# Mutating a nanobody against a fungal NAD(P)-binding protein

The site on this NAD(P)-binding protein from leotiomyceta posed a problem of mixed chemistry. Greasy helical side chains lay near charged residues and loop glycines, so a binder had to cover nonpolar surface without stranding polar groups. All structures and binding effects described here came from computation, and none was measured.

Target sequence: MSTQLLCGKICAITGGVTGIGRAIALEYIAQGACVAVNHLGDSSSSSHFQSMRLEAAQALPKDEEVDKRLIEVPGDISDQATAVRLVARTVEVWGGLDVFVSNAGICEFAEFLE

Starting nanobody: QVQLQESGGGLVQAGGSLRLSCAASGRTDSISRTGWYRQAPGKERELVATISSSGYRLYADSVRGRFTIARDNAKNTVYLQMNSLNPEDTAVYYCNAVEFVYSLPENIDYWGQGTQVTVSS

Computed backbone of the complex, before any changes:
């Protein structure tokens, strides 16, 4: 498999700090993507984001700032305003949105490939 | 609604430099990202560099450290400075601009006609 399959791709992931969402986000970053992760914003989710941020930083070259490749957007995703804010923040930072991954446990990667 | 005009391509020896320009006209206020892609014969188009309206710059690994993207807002022009060119950089270079339409939601891409860059050894 070639590395950097997602070079320059801009992704937003709901529930992206634990479980499957976290694994997807970290793999996307490793493949060259910029990723915005949503989480609830409670203390547990915020701690998970901080550990995720450290893990991502260790996988990147020393001269690359992880905060330019990974951002968080806290809020309850069942509220439509949170999803709107996730998209808006992603576009504000990187200028577009290529992939949106729902926290349903199934990666929307298959829909992206359609 | 957005037109992109590339210039600056040509023939250059390995180790040399070129500067590409992409002038944008039309309804440019809604553009959130501009960049350069390239396509070598028999290969798929690939990202080279982008710059977002917020100033975030992104480079493909193959060009990092050799290419620099910059924007002149007064001229609605984005530049790609290409240094230390090698034969693998030979391709048609395309300017791209992105408008994100929140109501869809989706990116709308605009493309230039392309400019040839040829690097001889």
């Amino acid at each position: 498999m070639s590395t950097q399959l997602l070079c320059g791709k801009i992704c937003a992931i709901t529930g992206g700090v634990t479980g499957i969402g976290r694994a997807i986000a970290l793999e996307y970053i490793a493949q060259g993507a910029c990723v915005a992760v949503n989480h609830l914003g409670d203390s547990s989710s915020s701690s998970h984001f901080q550990s995720m941020r450290l893990e991502a930083a260790q996988a990147l070259p020393k001269d690359e700032e992880v905060d330019k490749r990974l951002i968080e957007v806290p809020g309850d995703i069942s509220d439509q305003a949170t999803a709107v804010r996730l998209v808006a923040r992603t576009v504000e930072v990187w200028g577009g949105l290529d992939v949106f991954v729902s926290n349903a446990g199934i990666c929307e990667f298959a829909e992206f490939l359609e | 609604q957005v037109q992109l005009q590339e210039s600056g391509g040509g023939l250059v020896q390995a180790g040399g430099s070129l500067r590409l320009s992409c002038a944008a006209s039309g309804r440019t206020d809604s553009i959130s990202r501009t960049g350069w892609y390239r396509q070598a014969p028999g290969k798929e188009r690939e990202l080279v560099a982008t710059i977002s309206s917020s100033g975030y710059r992104l480079y493909a690994d193959s060009v990092r450290g050799r290419f620099t993207i910059a924007r002149d807002n007064a001229k609605n022009t984005v530049y790609l400075q290409m240094n230390s060119l090698n034969p693998e950089d030979t391709a048609v270079y395309y300017c791209n601009a992105v408008e994100f339409v929140y109501s869809l939601p989706e990116n709308i891409d605009y493309w230039g006609q392309g400019t040839q860059v040829t690097v001889s050894s």

Numbering ran sequentially along each chain, not by an antibody scheme. Initially, CDR1 met the target's G95, CDR2 lay around its W94, and CDR3 covered its V87–V91 helical surface and reached L97 and D98. Every mutation was in the binder, and each variant was compared with the reference, the best design up to that point.

## L58→F, D109→H

With L58→F and D109→H, predicted binding was weaker. In CDR2, L58 had only grazed the target's G8 and C34, whereas phenylalanine packed against C7, G8 and R69. Position 109 in CDR3 made no lasting contact either way. New contacts also appeared elsewhere, including a salt bridge from binder R64 to target E64, so the contacts did not explain the decline.

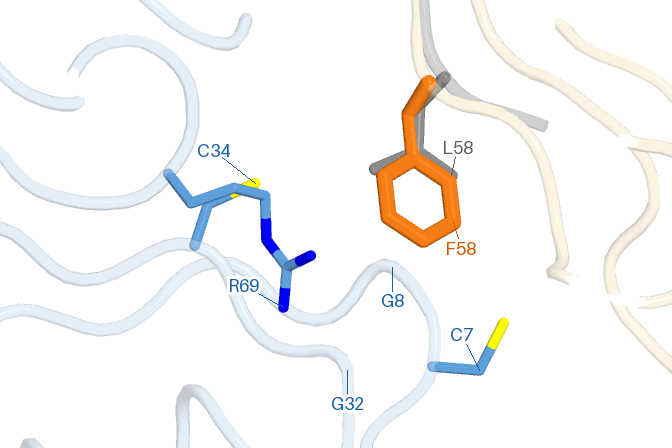
L58→F near target C7, G8 and R69, with the old side chain gray, the new one orange and target residues blue. Throughout, dashed lines are the polar contacts of just the one model drawn; the text follows the consensus of the predictions, so the two can differ.

## S52→T, L58→N, Y102→I

Combining S52→T, L58→N and Y102→I was computed to be highly unfavorable, and no reliable pose emerged. S52 had hydrogen-bonded to the target's V93 backbone and touched W94, while Y102 had covered V87, A88 and V91. Branching at 52 or losing the ring at 102 might have spoiled the fit.

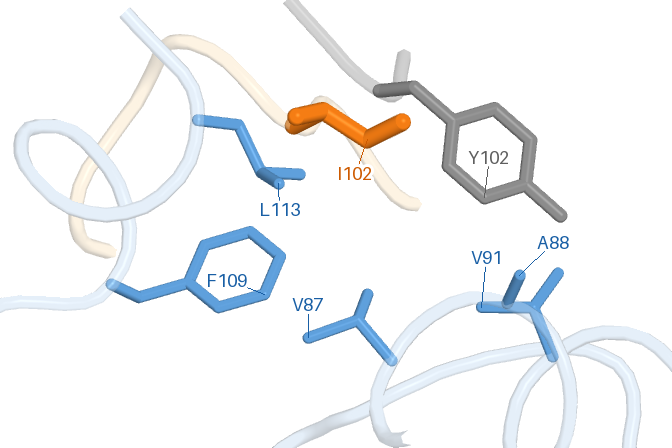
Y102→I beside target V87, A88 and V91.

## S32→L, R33→M

The CDR1 pair S32→L and R33→M gave much weaker predicted binding, with no trustworthy placement. Both original residues had rested on the target's G95, and S32 had hydrogen-bonded to its backbone. Two sizeable nonpolar side chains may have suited that exposed backbone poorly.

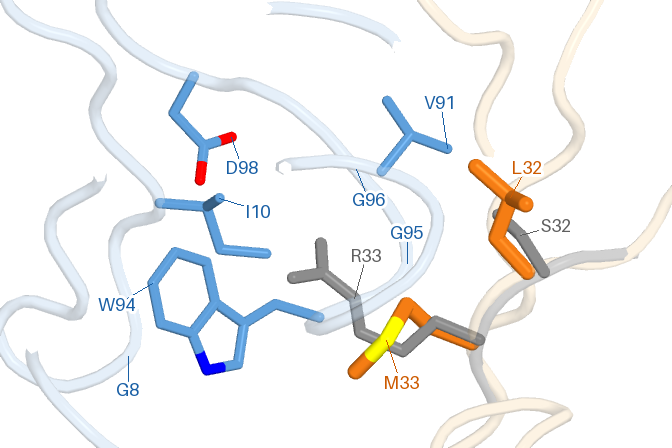
S32→L and R33→M near target V91, W94 and G95, with the variant overlaid on the earlier pose.

## S32→V, S52→A, R57→I

Predicted binding was stronger with S32→V, S52→A and R57→I, and this variant became the reference. V32 gave up serine's hydrogen bond to target G95 but kept the packing and added V91, while binder R33 now bonded to the G95 backbone. A52 stayed against target W94 without the bond to V93, and binder S54 lost its bond to target E92. Position 57 stayed off the target. Compact nonpolar groups plausibly suited V91 and W94, though no mutation was isolated.

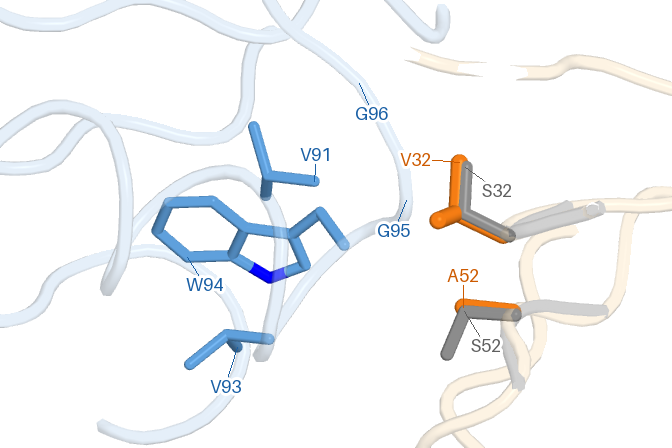
S32→V and S52→A against target V91, W94 and G95.

## Y56→F, L58→F

Y56→F with L58→F was computed to be favorable, and both were carried into the new reference. F56 retained tyrosine's packing on target C34, K68 and W94, suggesting that the hydroxyl was dispensable. F58 extended leucine's contact with G8 to C7 and R69, although binder Y102 lost target V87. The broader ring may have covered this loop better. Its earlier showing alongside D109→H suggested that any benefit depended on the accompanying residues.

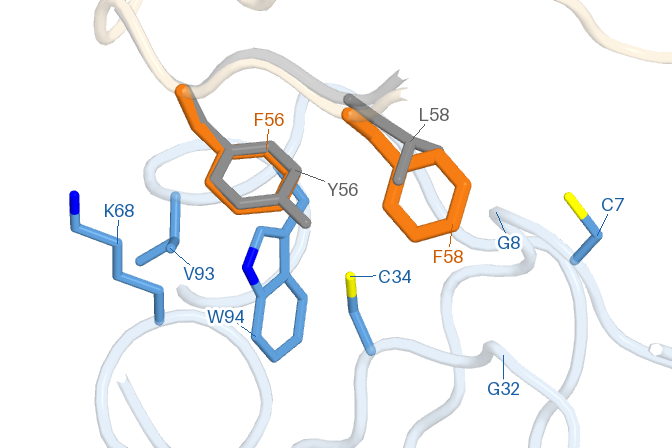
Y56→F and L58→F among target C7, G8, C34, K68 and W94.

## R33→P, F56→L, Y102→M

Introducing R33→P, F56→L and Y102→M made predicted binding far weaker and left the pose uncertain. Proline could not donate the hydrogen bond R33 had made to target G95. The rings that had covered target W94 and V91 were also gone, so several causes were possible.

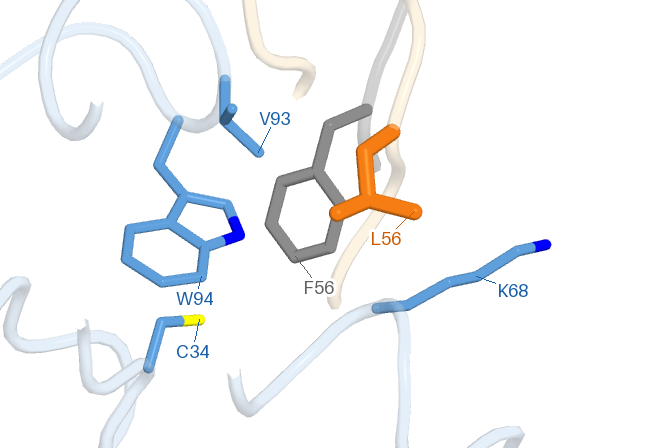
F56→L near target C34, K68 and W94, superimposed on the earlier pose.

## R33→I, Y102→W

R33→I and Y102→W were computed to be strongly unfavorable, with no dependable complex. Isoleucine lacked the polar reach of arginine at target G95, and tryptophan may have been too large for tyrosine's place on A88 and V91.

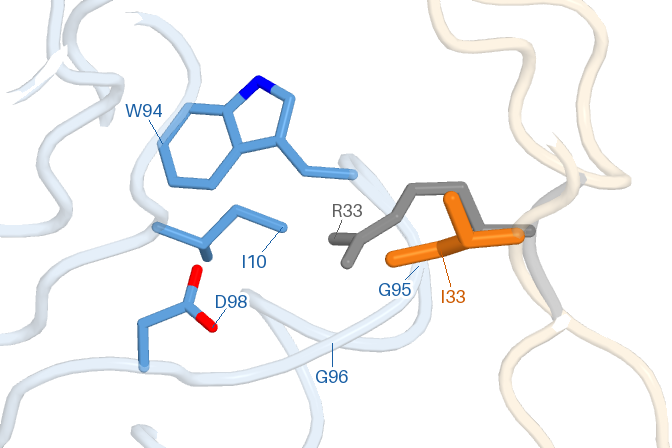
R33→I near target W94, G95 and G96, placed on the earlier pose.

## A52→V, Y102→S

For A52→V with Y102→S, predicted binding was much weaker. V52 still touched target W94, but serine lost tyrosine's hold on A88 and V91. The binder shifted, and its V32, R33 and F100 lost packing on target V91, G95 and L97, respectively. Crowding at 52, missing surface at 102, or both could have moved it.

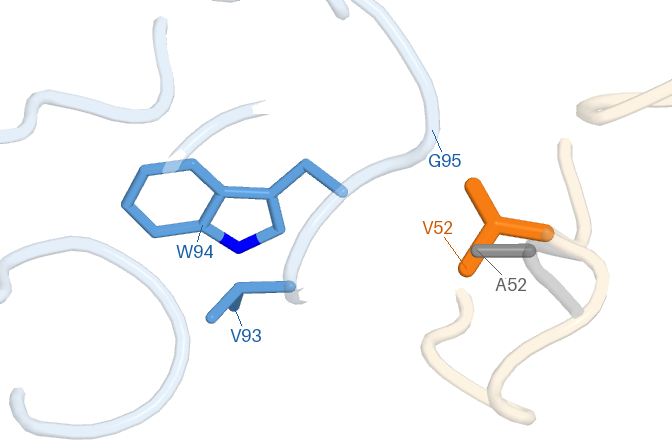
A52→V beside target V93, W94 and G95.

## R33→Y, P105→L, N107→M

The variant carrying R33→Y, P105→L and N107→M had weaker predicted binding. It adopted a different pose, with Y33 leaving target G95 to pack on V91 and G96 and bond to the L97 backbone. P105 had only brushed target V87, whereas L105 met target I77, F100 and S102. M107 packed along target L97 through F100 but lacked asparagine's hydrogen bonds. The new packing apparently did not make up for the original arrangement.

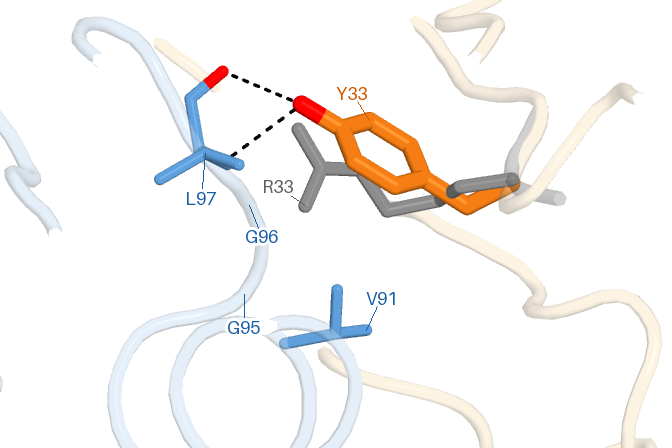
R33→Y near target V91, G96 and L97, with the old binder overlaid on the new pose.

## A52→S, F56→Y, F58→M

Together, A52→S, F56→Y and F58→M were computed to be very unfavorable. S52 recovered its bond to the target's V93 backbone, binder S54 regained target E92, and Y56 packed as phenylalanine had. M58 kept target G8 but lost C7 and R69. The restored hydrogen bonds evidently could not offset the costs, which may have included lost ring packing and harder-to-bury hydroxyls.

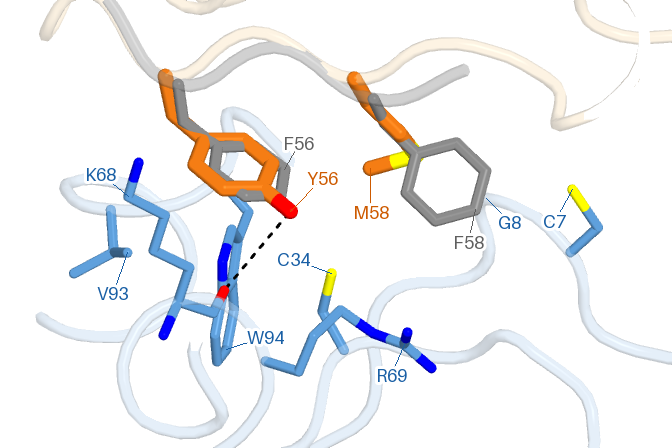
F56→Y and F58→M near target C7, G8, K68, R69 and W94.

## S30→V, Y102→F

S30→V and Y102→F left predicted binding essentially unchanged, and the reference was kept. Position 30 in CDR1 remained off the target. F102 covered target A88 and V91 just as tyrosine had, suggesting that the ring mattered more than its hydroxyl.

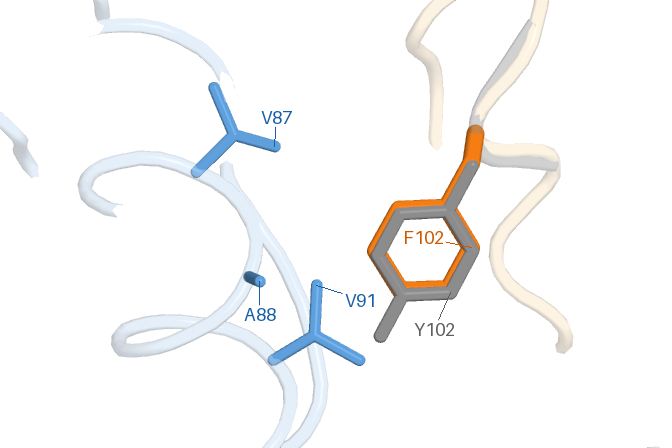
Y102→F beside target V87, A88 and V91.

## F58→D, V98→N, Y102→L

After F58→D, V98→N and Y102→L, predicted binding was far weaker and the docking unresolved. Aspartate put a short, charged group where a ring had covered target C7, G8 and R69, and leucine removed the ring over A88 and V91. Either seemed a likelier cause than changing binder V98, which had only skimmed target G95.

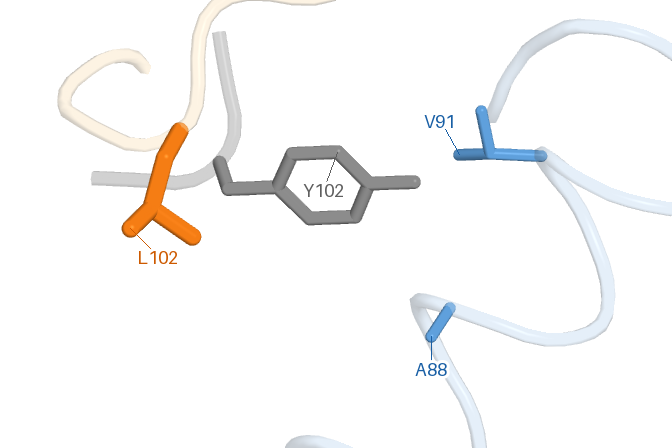
Y102→L near target A88 and V91, superimposed on the earlier pose.

## S54→D, F100→Y, Y102→K

S54→D, F100→Y and Y102→K proved highly unfavorable in the computation, which settled on no convincing pose. Aspartate could not ordinarily donate a hydrogen bond to the target's V93 backbone as serine could. The other mutations brought a hydroxyl and a charge to the largely nonpolar patch around target V87, A88, V91 and L97, where burying them was probably costly.

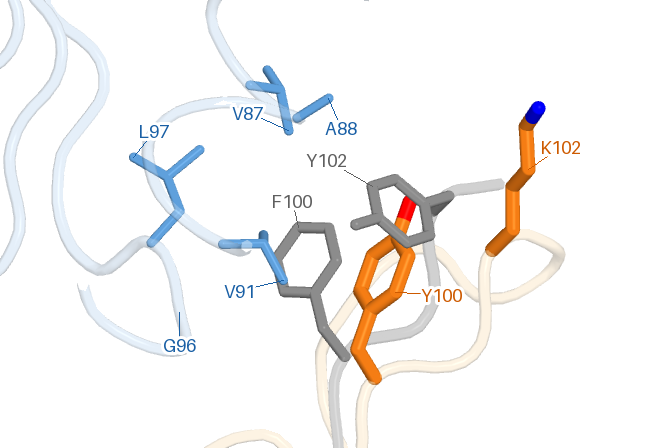
F100→Y and Y102→K near target V87, A88, V91 and L97, overlaid on the earlier pose.

## F58→Y, V98→E, F100→A

Much weaker predicted binding followed F58→Y, V98→E and F100→A, without a credible pose. Alanine could hardly replace a ring that had spanned target V87, V91, G96 and L97. The new charge near target G95 and the hydroxyl near C7 and G8 may also have contributed.

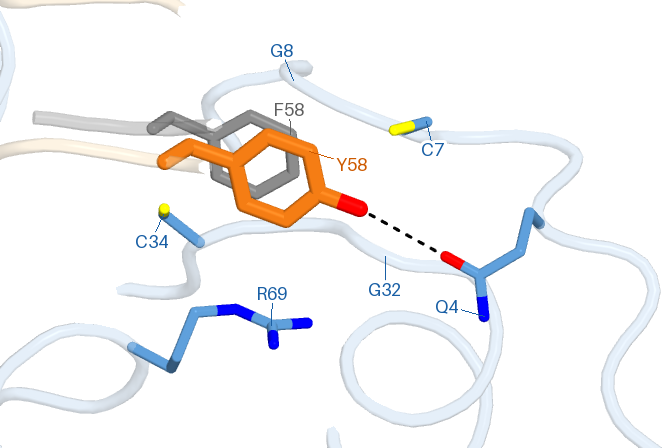
F58→Y near target C7, G8 and R69.

## V32→N, V98→Q, Y102→L

The set V32→N, V98→Q and Y102→L was computed to be unfavorable. N32 kept target G95 but lost V91, and Q98 lost valine's faint contact with G95. L102 left target A88 and V91 and merely brushed V87, while binder R33 switched its hydrogen bond from target G95 to G8. Thinner coverage of V91 was a plausible cause.

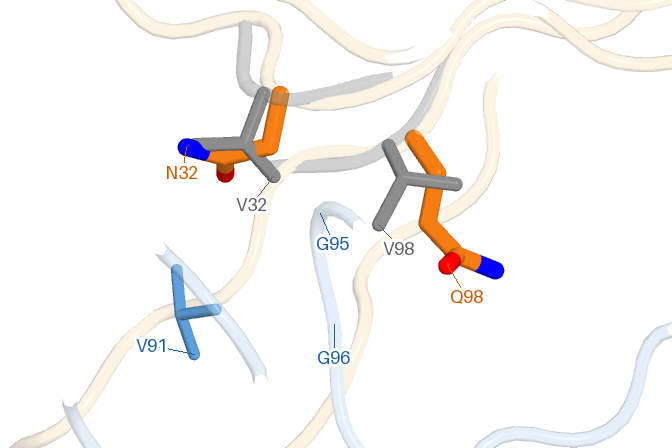
V32→N and V98→Q near target V91, G95 and G96.

## F56→E, F100→W, N107→Q

With F56→E, F100→W and N107→Q, predicted binding was weaker. E56 kept target K68 and W94 but lost C34, which binder F58 picked up. W100 preserved phenylalanine's contacts, although neighboring Y102 lost target A88. Q107 lost asparagine's hydrogen bonds to target L97 and D98, perhaps because the extra methylene misplaced its amide.

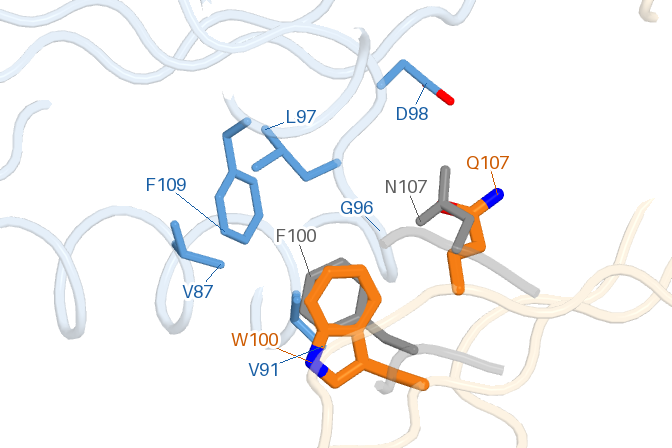
F100→W and N107→Q near target V87, V91, L97 and D98.

## The final design

The best design carried S32→V, S52→A, Y56→F, R57→I and L58→F. Its predicted binding was far stronger than that of the starting nanobody, and its interface was modelled with confidence.

Final nanobody: QVQLQESGGGLVQAGGSLRLSCAASGRTDSIVRTGWYRQAPGKERELVATIASSGFIFYADSVRGRFTIARDNAKNTVYLQMNSLNPEDTAVYYCNAVEFVYSLPENIDYWGQGTQVTVSS

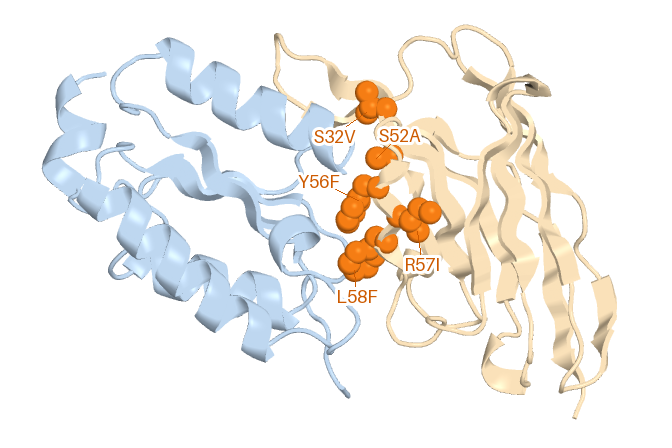
The final complex, with the target pale blue, the binder pale orange and side chains differing from the start as orange spheres.

## What the predictions favored at this site

The predictions favored compact nonpolar binder residues at the center: V32 against target V91 and G95, and A52 against W94. Around them, they favored phenylalanine at 56 over target C34, K68 and W94, at 58 over C7, G8 and R69, and at 100 over V87, V91 and L97. Either tyrosine or phenylalanine suited 102, over target A88 and V91.

The favored polar residues were those that reached the target's backbone: R33 to G95, S54 to V93, and N107 to L97, with a further bond to D98.

The predictions argued against replacing those polar residues, branching at 52, exchanging the rings for aliphatic or charged side chains, and using tryptophan at 100 or 102. Because every variant combined mutations, these preferences remained inferences about individual positions.